# Shaping a minibinder against a UspA domain

The surface covered by our binder lay on a UspA domain-containing protein from Thermoplasmata. It ran from a polar loop of aspartate, glycine and serine, across a strand, to a hydrophobic patch rich in leucine and phenylalanine, with a partly charged helix alongside.

The target sequence was: MKILIAYDGSDSSKKAVELVSKIVKSGDEVVLLTVIPAELLSSTFTKMLLPTIDLSSVAKDSSFKERAEETLREAAKKIENKVAKVETVVETGDPADEILVTAKSKACDLIVVGYKGYGREGRFLIGSVTDKVVRHAYCSVMVVR

The starting binder, 63 residues long, was: QSLYDILKELLKNAKDPEEAERLAKEFMRQAKDFGFDEEEFSEEEMDAMAFHFAIIFKALLRQ

In silico complex, binder last:
């Protein structure tokens, strides 16, 4: 089975990794996906923090993506020894869209998302990213609390 | 000293990804004067933002 885990460093996404680590089999494959929200990169705070760097251009650079994916691999260590393959993927864009596109392009059988996470709405409800993924996924979705 | 230089030094010395996230999160709480209002975000949202900045910055520092 090929499983995509959407990981954003939130408590929910950490719990998602932990749960998947308990249920995977040695023949399974995992795609650990982090989407850097385009809204984060264009924010006033980010521009003040990194004023000399055009993050939109840098985020498209393959060298930057490879280095970011290497950093993400450290977060994947709980799973790497339990499955046939772990692939770390970093994309930039709309989190829900990139999750759906990546799951399809990688032919994933299951999408695993946290109940809450980074989002604009739903601070006390299912996050807007999770809601969109559940509504539009072509495959099964597991929502982890 | 710029916010970039401060965050660069903090994350350069982080020994593992968990420490990098913690330092990034602490840094964001101190950046209120630059328009970051942590009270508008849940703890989970703060964790996610800190993670994304830790990923971005570590990638920028690695050559």
């Amino acid at each position: 089975m090929k499983i995509l885990i959407a990981y954003d460093g939130s408590d929910s996404s950490k719990k998602a990794v932990e749960l998947v680590s308990k249920i995977v089999k040695s023949g399974d494959e995992v795609v650990l996906l982090t989407v850097i929200p385009a809204e984060l990169l264009s924010s006033t705070f980010t521009k003040m923090l990194l004023p000399t760097i055009d993050l939109s251009s840098v985020a498209k650079d393959s060298s930057f993506k490879e280095r970011a994916e290497e950093t993400l691999r450290e977060a994947a260590k709980k799973i790497e020894n339990k499955v046939a393959k772990v692939e770390t993927v970093v994309e930039t864009g709309d989190p829900a869209d990139e999750i759906l596109v990546t799951a399809k392009s990688k032919a994933c059988d299951l999408i695993v998302v946290g109940y809450k996470g980074y989002g604009r709405e739903g601070r006390f409800l299912i996050g807007s990213v999770t809601d969109k993924v559940v509504r539009h996924a072509y495959c099964s979705v597991m929502v982890v609390r | 000293q710029s916010l970039y230089d401060i965050l660069k030094e903090l994350l350069k010395n982080a020994k593992d990804p968990e420490e990098a996230e913690r330092l990034a999160k602490e840094f964001m709480r101190q950046a209120k004067d630059f328009g970051f209002d942590e009270e508008e975000f849940s703890e989970e949202e703060m964790d996610a933002m800190a993670f994304h900045f830790a990923i971005i910055f570590k990638a920028l520092l690695r050559q």

Helix 3 of the binder made most of the contacts, while helices 1 and 2 helped cover the hydrophobic patch. Nobody measured binding; every structure and effect here came from a structure prediction model. A script chose the substitutions, and each mutant was compared with the parent sequence, meaning the best design up to that point.

## The hydrophobic patch and the polar loop

The first mutant carried F27E and D47A. Binder Phe27 had rested on target Leu49, while Asp47 only grazed the target from Asp8 to Asp11. The result was a looser predicted binder than the parent sequence. The model could not place it reliably, so there were no new contacts to read. A charge beside a leucine was a plausible cost, but the two substitutions were not separated.

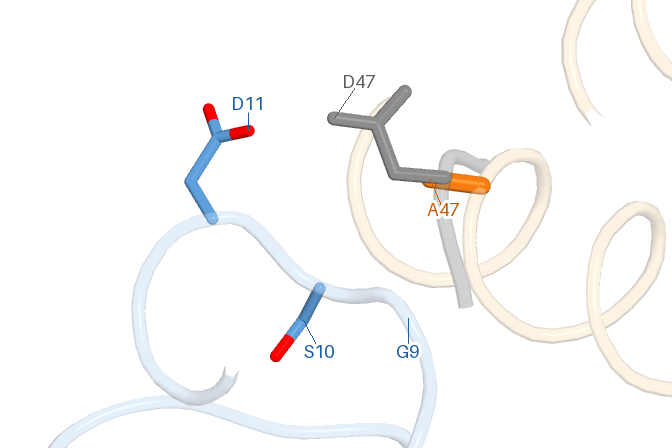
D47A is shown near target Gly9, Ser10 and Asp11, with the old side chain in gray, the new one in orange and the target's residues in blue. The close-ups each come from a single predicted structure, whose polar contacts are dashed; a bond that most other predictions lack is treated as absent in the text.

Next came L7R, A31R, F36E and A59I. Binder Leu7 had touched target Leu49, Phe36 and marginally Ala31 had met target Phe45, and Ala59 had sat against target Phe64, Arg67 and Ala68. The predicted affinity trailed that of the parent sequence, and no dependable binding mode emerged. Bringing three charges to a greasy patch probably hurt.

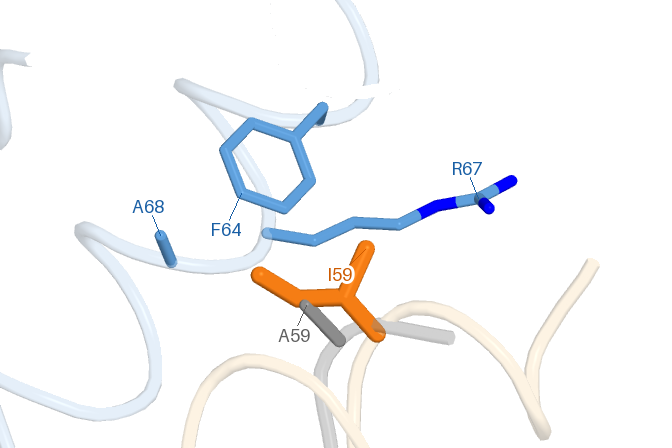
A59I is shown with target Phe64, Arg67 and Ala68.

Another mutant combined E40D, E44L, A48L and L60A. Binder Glu40 had brushed target Arg123, and Glu44 had hydrogen-bonded to target Ser10 and Ser12. Ala48 had lain on target Asp8 and Tyr118, and Leu60 on target Phe64. This mutant was computed to bind less strongly than the parent sequence, and its placement was uncertain. Leucine's side chain could not hydrogen-bond at 44 and may have been too bulky at 48.

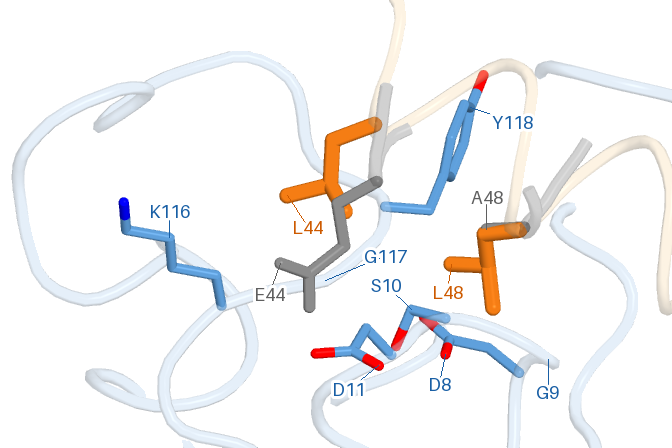
E44L and A48L, laid onto the earlier design's pose, appear with target residues including Asp8, Ser10 and Tyr118.

E45K, D47Y, A48N and F53L all fell in helix 3. Binder Glu45 had formed a salt bridge with target Arg123, Asp47 and Ala48 had faced target Asp8, and Phe53 had nestled among target Leu40, Phe45, Thr46 and Leu49. The model returned a looser binder than the parent sequence, without a trustworthy complex. The charge reversal, crowding at the polar loop or the missing ring could each have contributed.

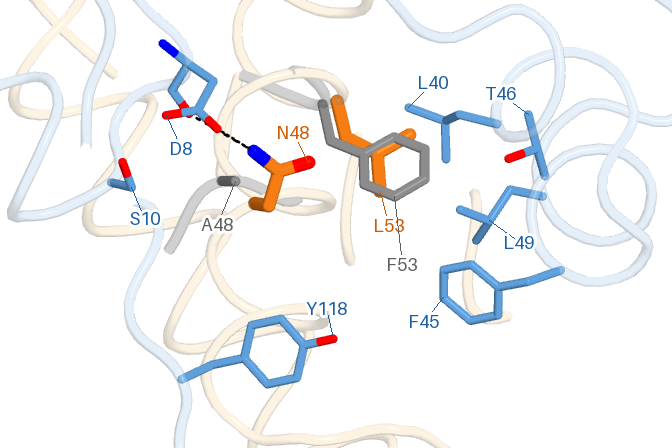
F53L and A48N are shown with target residues including Asp8, Leu40, Phe45 and Leu49.

## The flanking helix and the binder's loop

With F41Y and R62S, the binder gave up Phe41, which skimmed target Arg123, and Arg62, which formed a salt bridge with target Glu70. The expected affinity roughly equalled that of the parent sequence, which was retained. Tyr41 found no lasting contact, and Ser62 leaned on target Arg67, so the salt bridge seemed dispensable.

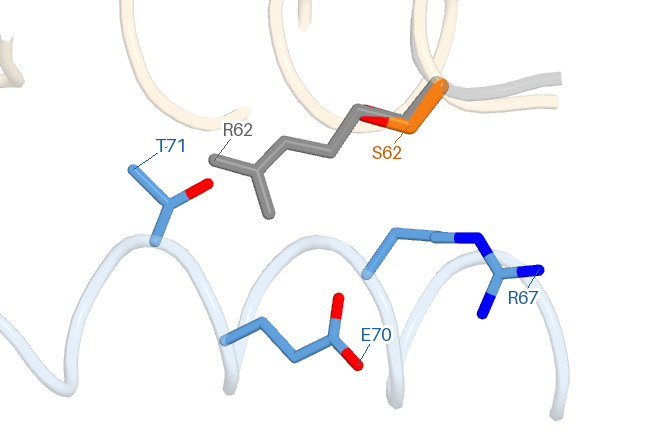
R62S is shown with target Arg67, Glu70 and Thr71.

Then came E9N, F34E, F36L and A59F. Binder Glu9 had no stable partner, Phe34 had covered target Met48, Phe36 target Phe45, and Ala59 the target helix around Phe64. The mutant was predicted to bind less strongly than the parent sequence and could not be docked with confidence. Stripping two rings from the hydrophobic patch was one possible cause.

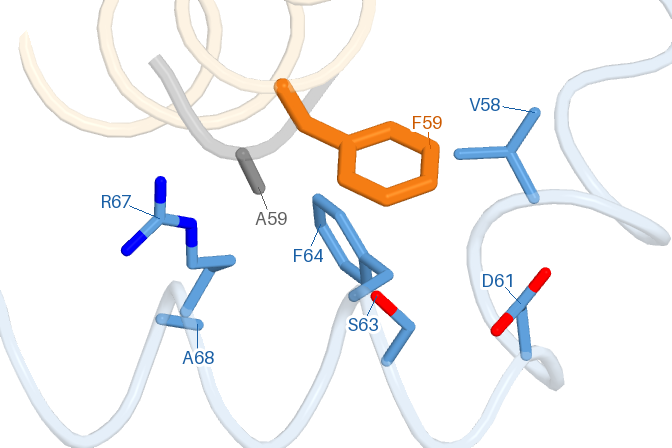
A59F is shown with target residues including Val58, Phe64 and Arg67.

D37L and K58E changed binder Asp37, which made no consistent contact, and Lys58, which hardly reached target Thr71. The pair gave a tighter predicted binder than the parent sequence and was carried forward. Leu37 now lay against target Phe45 and Glu58 against target Thr71, although binder Glu44 lost a hydrogen bond to the backbone of target Ser12. Extra hydrophobic burial likely helped, but neither substitution was tested alone.

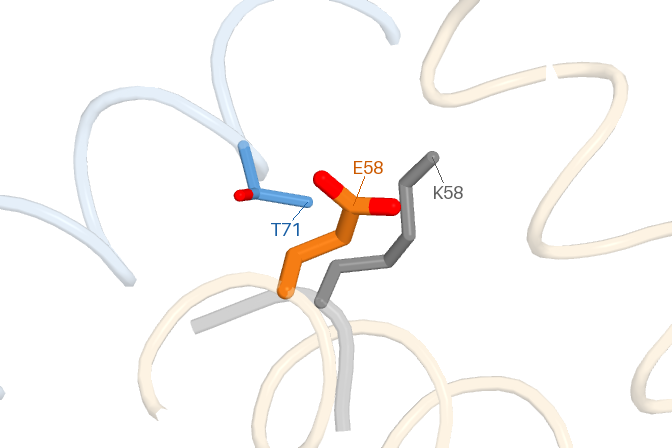
K58E is shown beside target Thr71.

D47A and A59Y followed. Binder Asp47 now sat close to the like charge of target Asp11, and Ala59 still touched target Phe64, Arg67 and Ala68. The modelled affinity exceeded that of the parent sequence, and both were kept. Tyr59 reached target Val58, Ser63 and Phe64 and hydrogen-bonded to target Asp61 and Ser63, while Ala47 only skirted the polar loop. Relief of repulsion and the tyrosine's ring and hydroxyl could both have helped. In hindsight, F27E looked the likelier culprit in the first mutant.

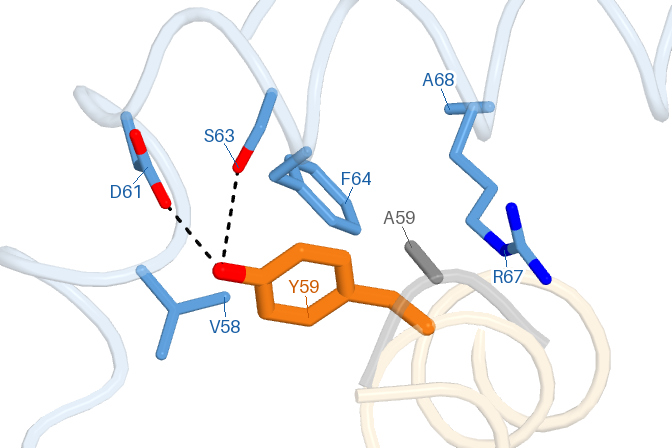
A59Y is shown with target residues including Val58, Asp61, Ser63 and Phe64.

## Around target Asp8 and the strand

The next mutant held Y4W, E21D, F27M and A48S. Binder Tyr4 and Phe27 had touched target Leu50 and Leu49 respectively, Glu21 had paired with target Lys14, and Ala48 had met target Asp8 and Tyr118. It was computed to bind far less strongly than the parent sequence. Trp4 and Met27 kept those leucine contacts and Ser48 hydrogen-bonded to the backbone of target Asp8, but Asp21 lost the salt bridge. Binder Pro17 and Glu38 also slipped from target Glu74 and Thr44, leaving several possible causes.

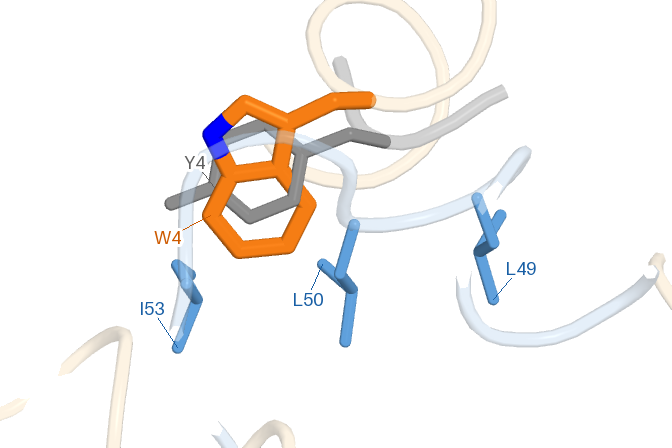
Y4W is shown with target Leu49, Leu50 and Ile53.

A48S was then made alone, again replacing the alanine against target Asp8 and Tyr118. It yielded a tighter predicted binder than the parent sequence and was adopted. Ser48 stayed against target Asp8 and hydrogen-bonded to its backbone, suggesting that a small hydroxyl suited this close approach. The previous loss therefore appeared to stem from one or more of Y4W, E21D and F27M.

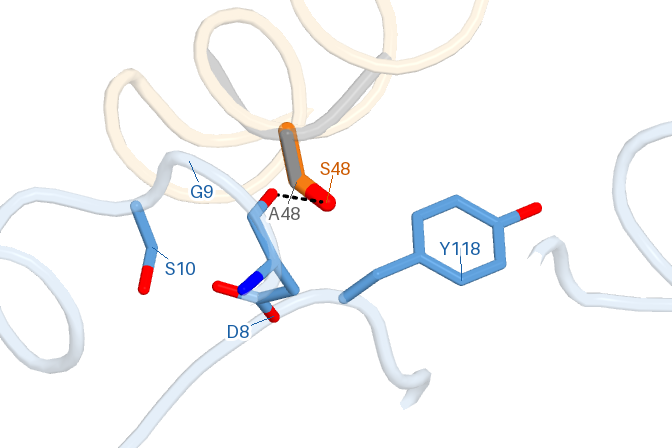
A48S is shown with target Asp8, Gly9, Ser10 and Tyr118.

E44A, S48V, F51W and R62S came together. Binder Glu44 had hydrogen-bonded to target Ser10, Asp11 and Ser12, and Ser48 to target Asp8. Phe51 had covered target Tyr7 to Gly9 and Thr34, and Arg62 had abutted target Arg67. The predicted affinity fell far below that of the parent sequence. Val48 still touched the polar loop, Trp51 extended to target Thr71 and Leu72, and Ser62 remained on target Arg67. However, the hydrogen bonds from 44 and 48 vanished, and added packing apparently could not compensate.

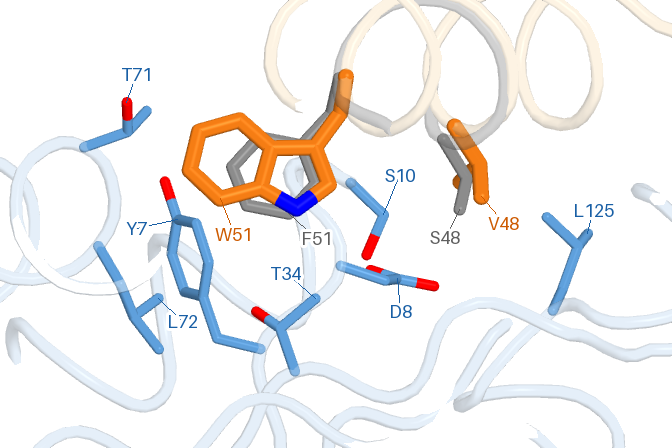
F51W and S48V are shown with target residues including Tyr7, Asp8, Thr34 and Leu72.

L7M, F51H, I55R and F57Y each replaced a hydrophobic binder residue. Leu7 had touched target Leu49, Phe51 the target's Tyr7 region, Ile55 target Phe64 and Ala68, and Phe57 target Leu49 and Leu50. The mutant was expected to bind much less strongly than the parent sequence, and the model settled on no reliable arrangement. Burying more polar groups, especially the arginine, was a likely penalty.

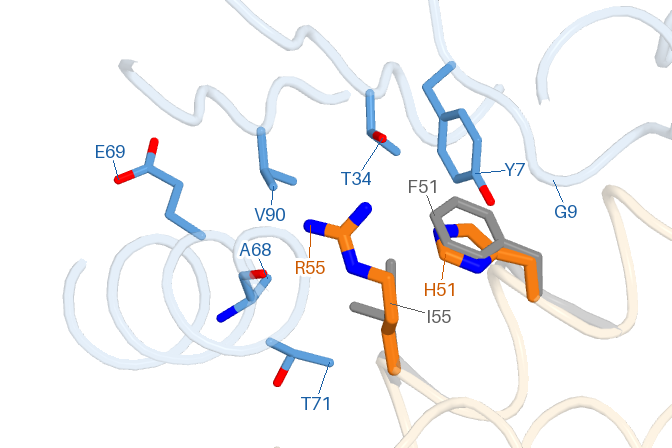
F51H and I55R, laid onto the earlier design's pose, appear with target residues including Tyr7, Thr34 and Ala68.

## The rim of the hydrophobic patch

L3I altered only binder Leu3, which had lain on target Met48 and Leu49. The outcome was a far looser predicted binder than the parent sequence. Ile3 held no persistent contact, binder Tyr4 shifted from target Leu50 to Met48 and Leu49, and binder Ala31 left target Phe45. Branching closer to the backbone may have changed how helix 1 seated.

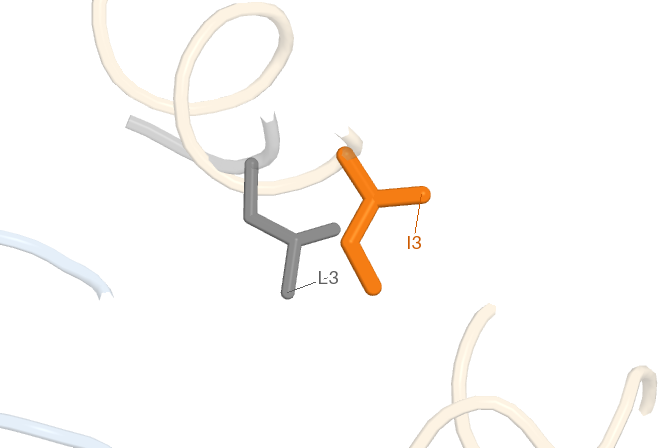
L3I is shown with the old binder laid onto the new pose and no target residue near enough to draw.

E38D shortened binder Glu38, which had touched target Thr44 and hydrogen-bonded to the backbone of target Phe45. The computed affinity about matched that of the parent sequence, so Glu38 stayed. Asp38 lost both contacts, while binder Phe36 gained one with target Phe45, perhaps offsetting the loss.

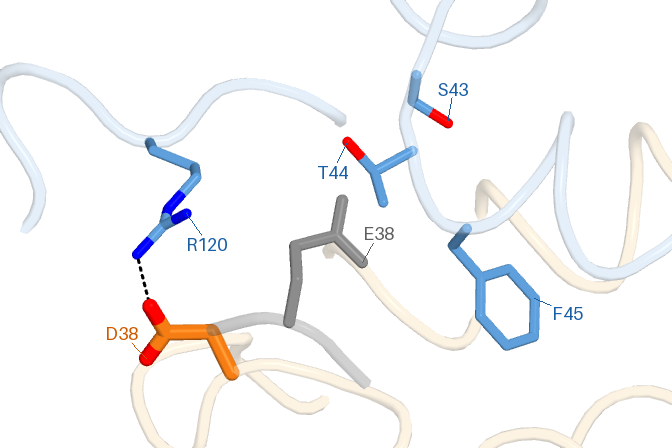
E38D is shown with target Ser43, Thr44, Phe45 and Arg120.

## Along the binder's helix 3

P17Q, F41Y, E44D and R62S were tried together. Binder Pro17 had met target Thr71 and Glu74, Phe41 had no regular partner, Glu44 had bonded to target Ser10 through Ser12, and Arg62 had pressed on the like-charged target Arg67. This mutant was predicted to bind more strongly than the parent sequence and replaced it.

Gln17 kept target Thr71, and Tyr41 remained unengaged. Asp44 hydrogen-bonded to target Ser12 and the Asp11 backbone, though still near that residue's charge, and Ser62 hydrogen-bonded to target Arg67. Trading repulsion for a hydrogen bond was an appealing explanation, but F41Y with R62S had been neutral in an earlier background, so the credit stayed shared.

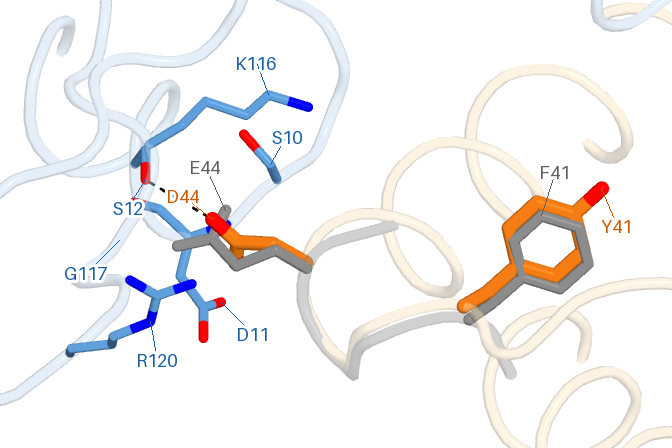
E44D and F41Y are shown with target residues including Ser10, Asp11, Ser12 and Arg120.

L60I reshaped binder Leu60, which had rested on target Ile53. It gave about as tight a predicted binder as the parent sequence and was not kept. Ile60 only brushed target Leu50 and Ile53, suggesting that close packing here mattered little.

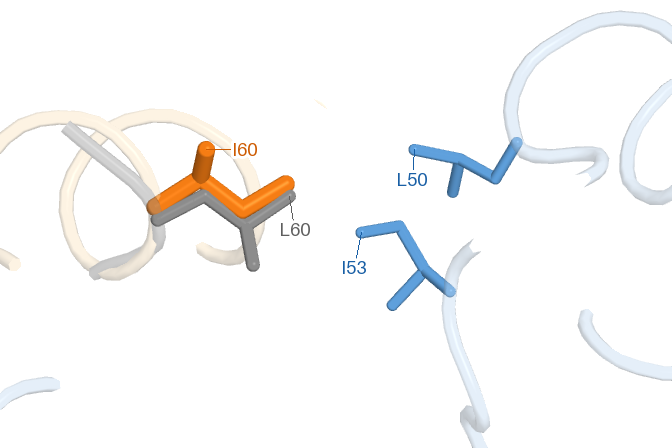
L60I is shown with target Leu50 and Ile53.

D44R, S48G, H52T and F53V ran along helix 3. Binder Asp44 had bonded to target Asp11 and Ser12, and Ser48 to target Asp8. His52 had touched target Asp8, Ile36, Pro37 and Leu40 and bonded to the target's Val35 backbone, while Phe53 had sat in the hydrophobic patch. The modelled affinity lagged far behind that of the parent sequence, with no credible placement. Losing hydrogen-bonding groups and both rings probably undermined the centre of the interface.

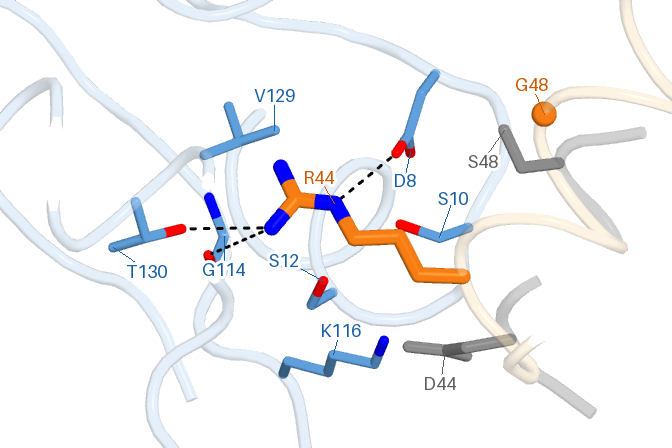
D44R and S48G are shown with target residues including Asp8, Ser10, Ser12 and Lys116.

## The whole interface

The best design overall was: QSLYDILKELLKNAKDQEEAERLAKEFMRQAKDFGFLEEEYSEDEMASMAFHFAIIFEYLLSQ

It carried P17Q, D37L, F41Y, E44D, D47A, A48S, K58E, A59Y and R62S. It was predicted to bind far better than the starting binder, with a confidently modelled interface.

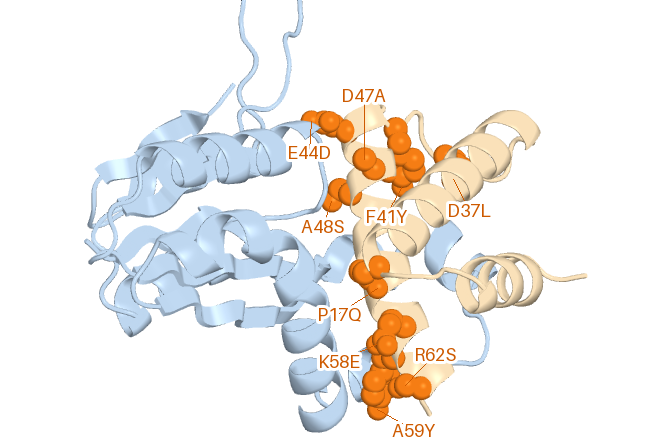
The whole final complex is shown with the target in pale blue, the binder in pale orange and the side chains that differ from the start as orange spheres.

So what did this target want? Over its patch around Phe45 and Leu49, the predictions favored hydrophobic binder residues: Leu3, Leu7, Phe27, Phe36, Leu37, Phe53 and Phe57. At its polar loop and strand, they favored a small hydroxyl at binder position 48, the only gain isolated by a single substitution, alongside a hydrogen-bond acceptor at 44, alanine at 47, and the rings of Phe51 and His52. Along its flanking helix, the favored design offered hydrophobic Ile55 and Ile56, a Tyr59 that both packed and hydrogen-bonded, and Glu58 and Ser62 to partner target Arg67.

The predictions argued against isoleucine at binder position 3. Less directly, because those substitutions came in groups, they also disfavored charges in place of hydrophobic contacts, smaller side chains at 52 and 53, and giving up the hydrogen bonds at 44 and 48.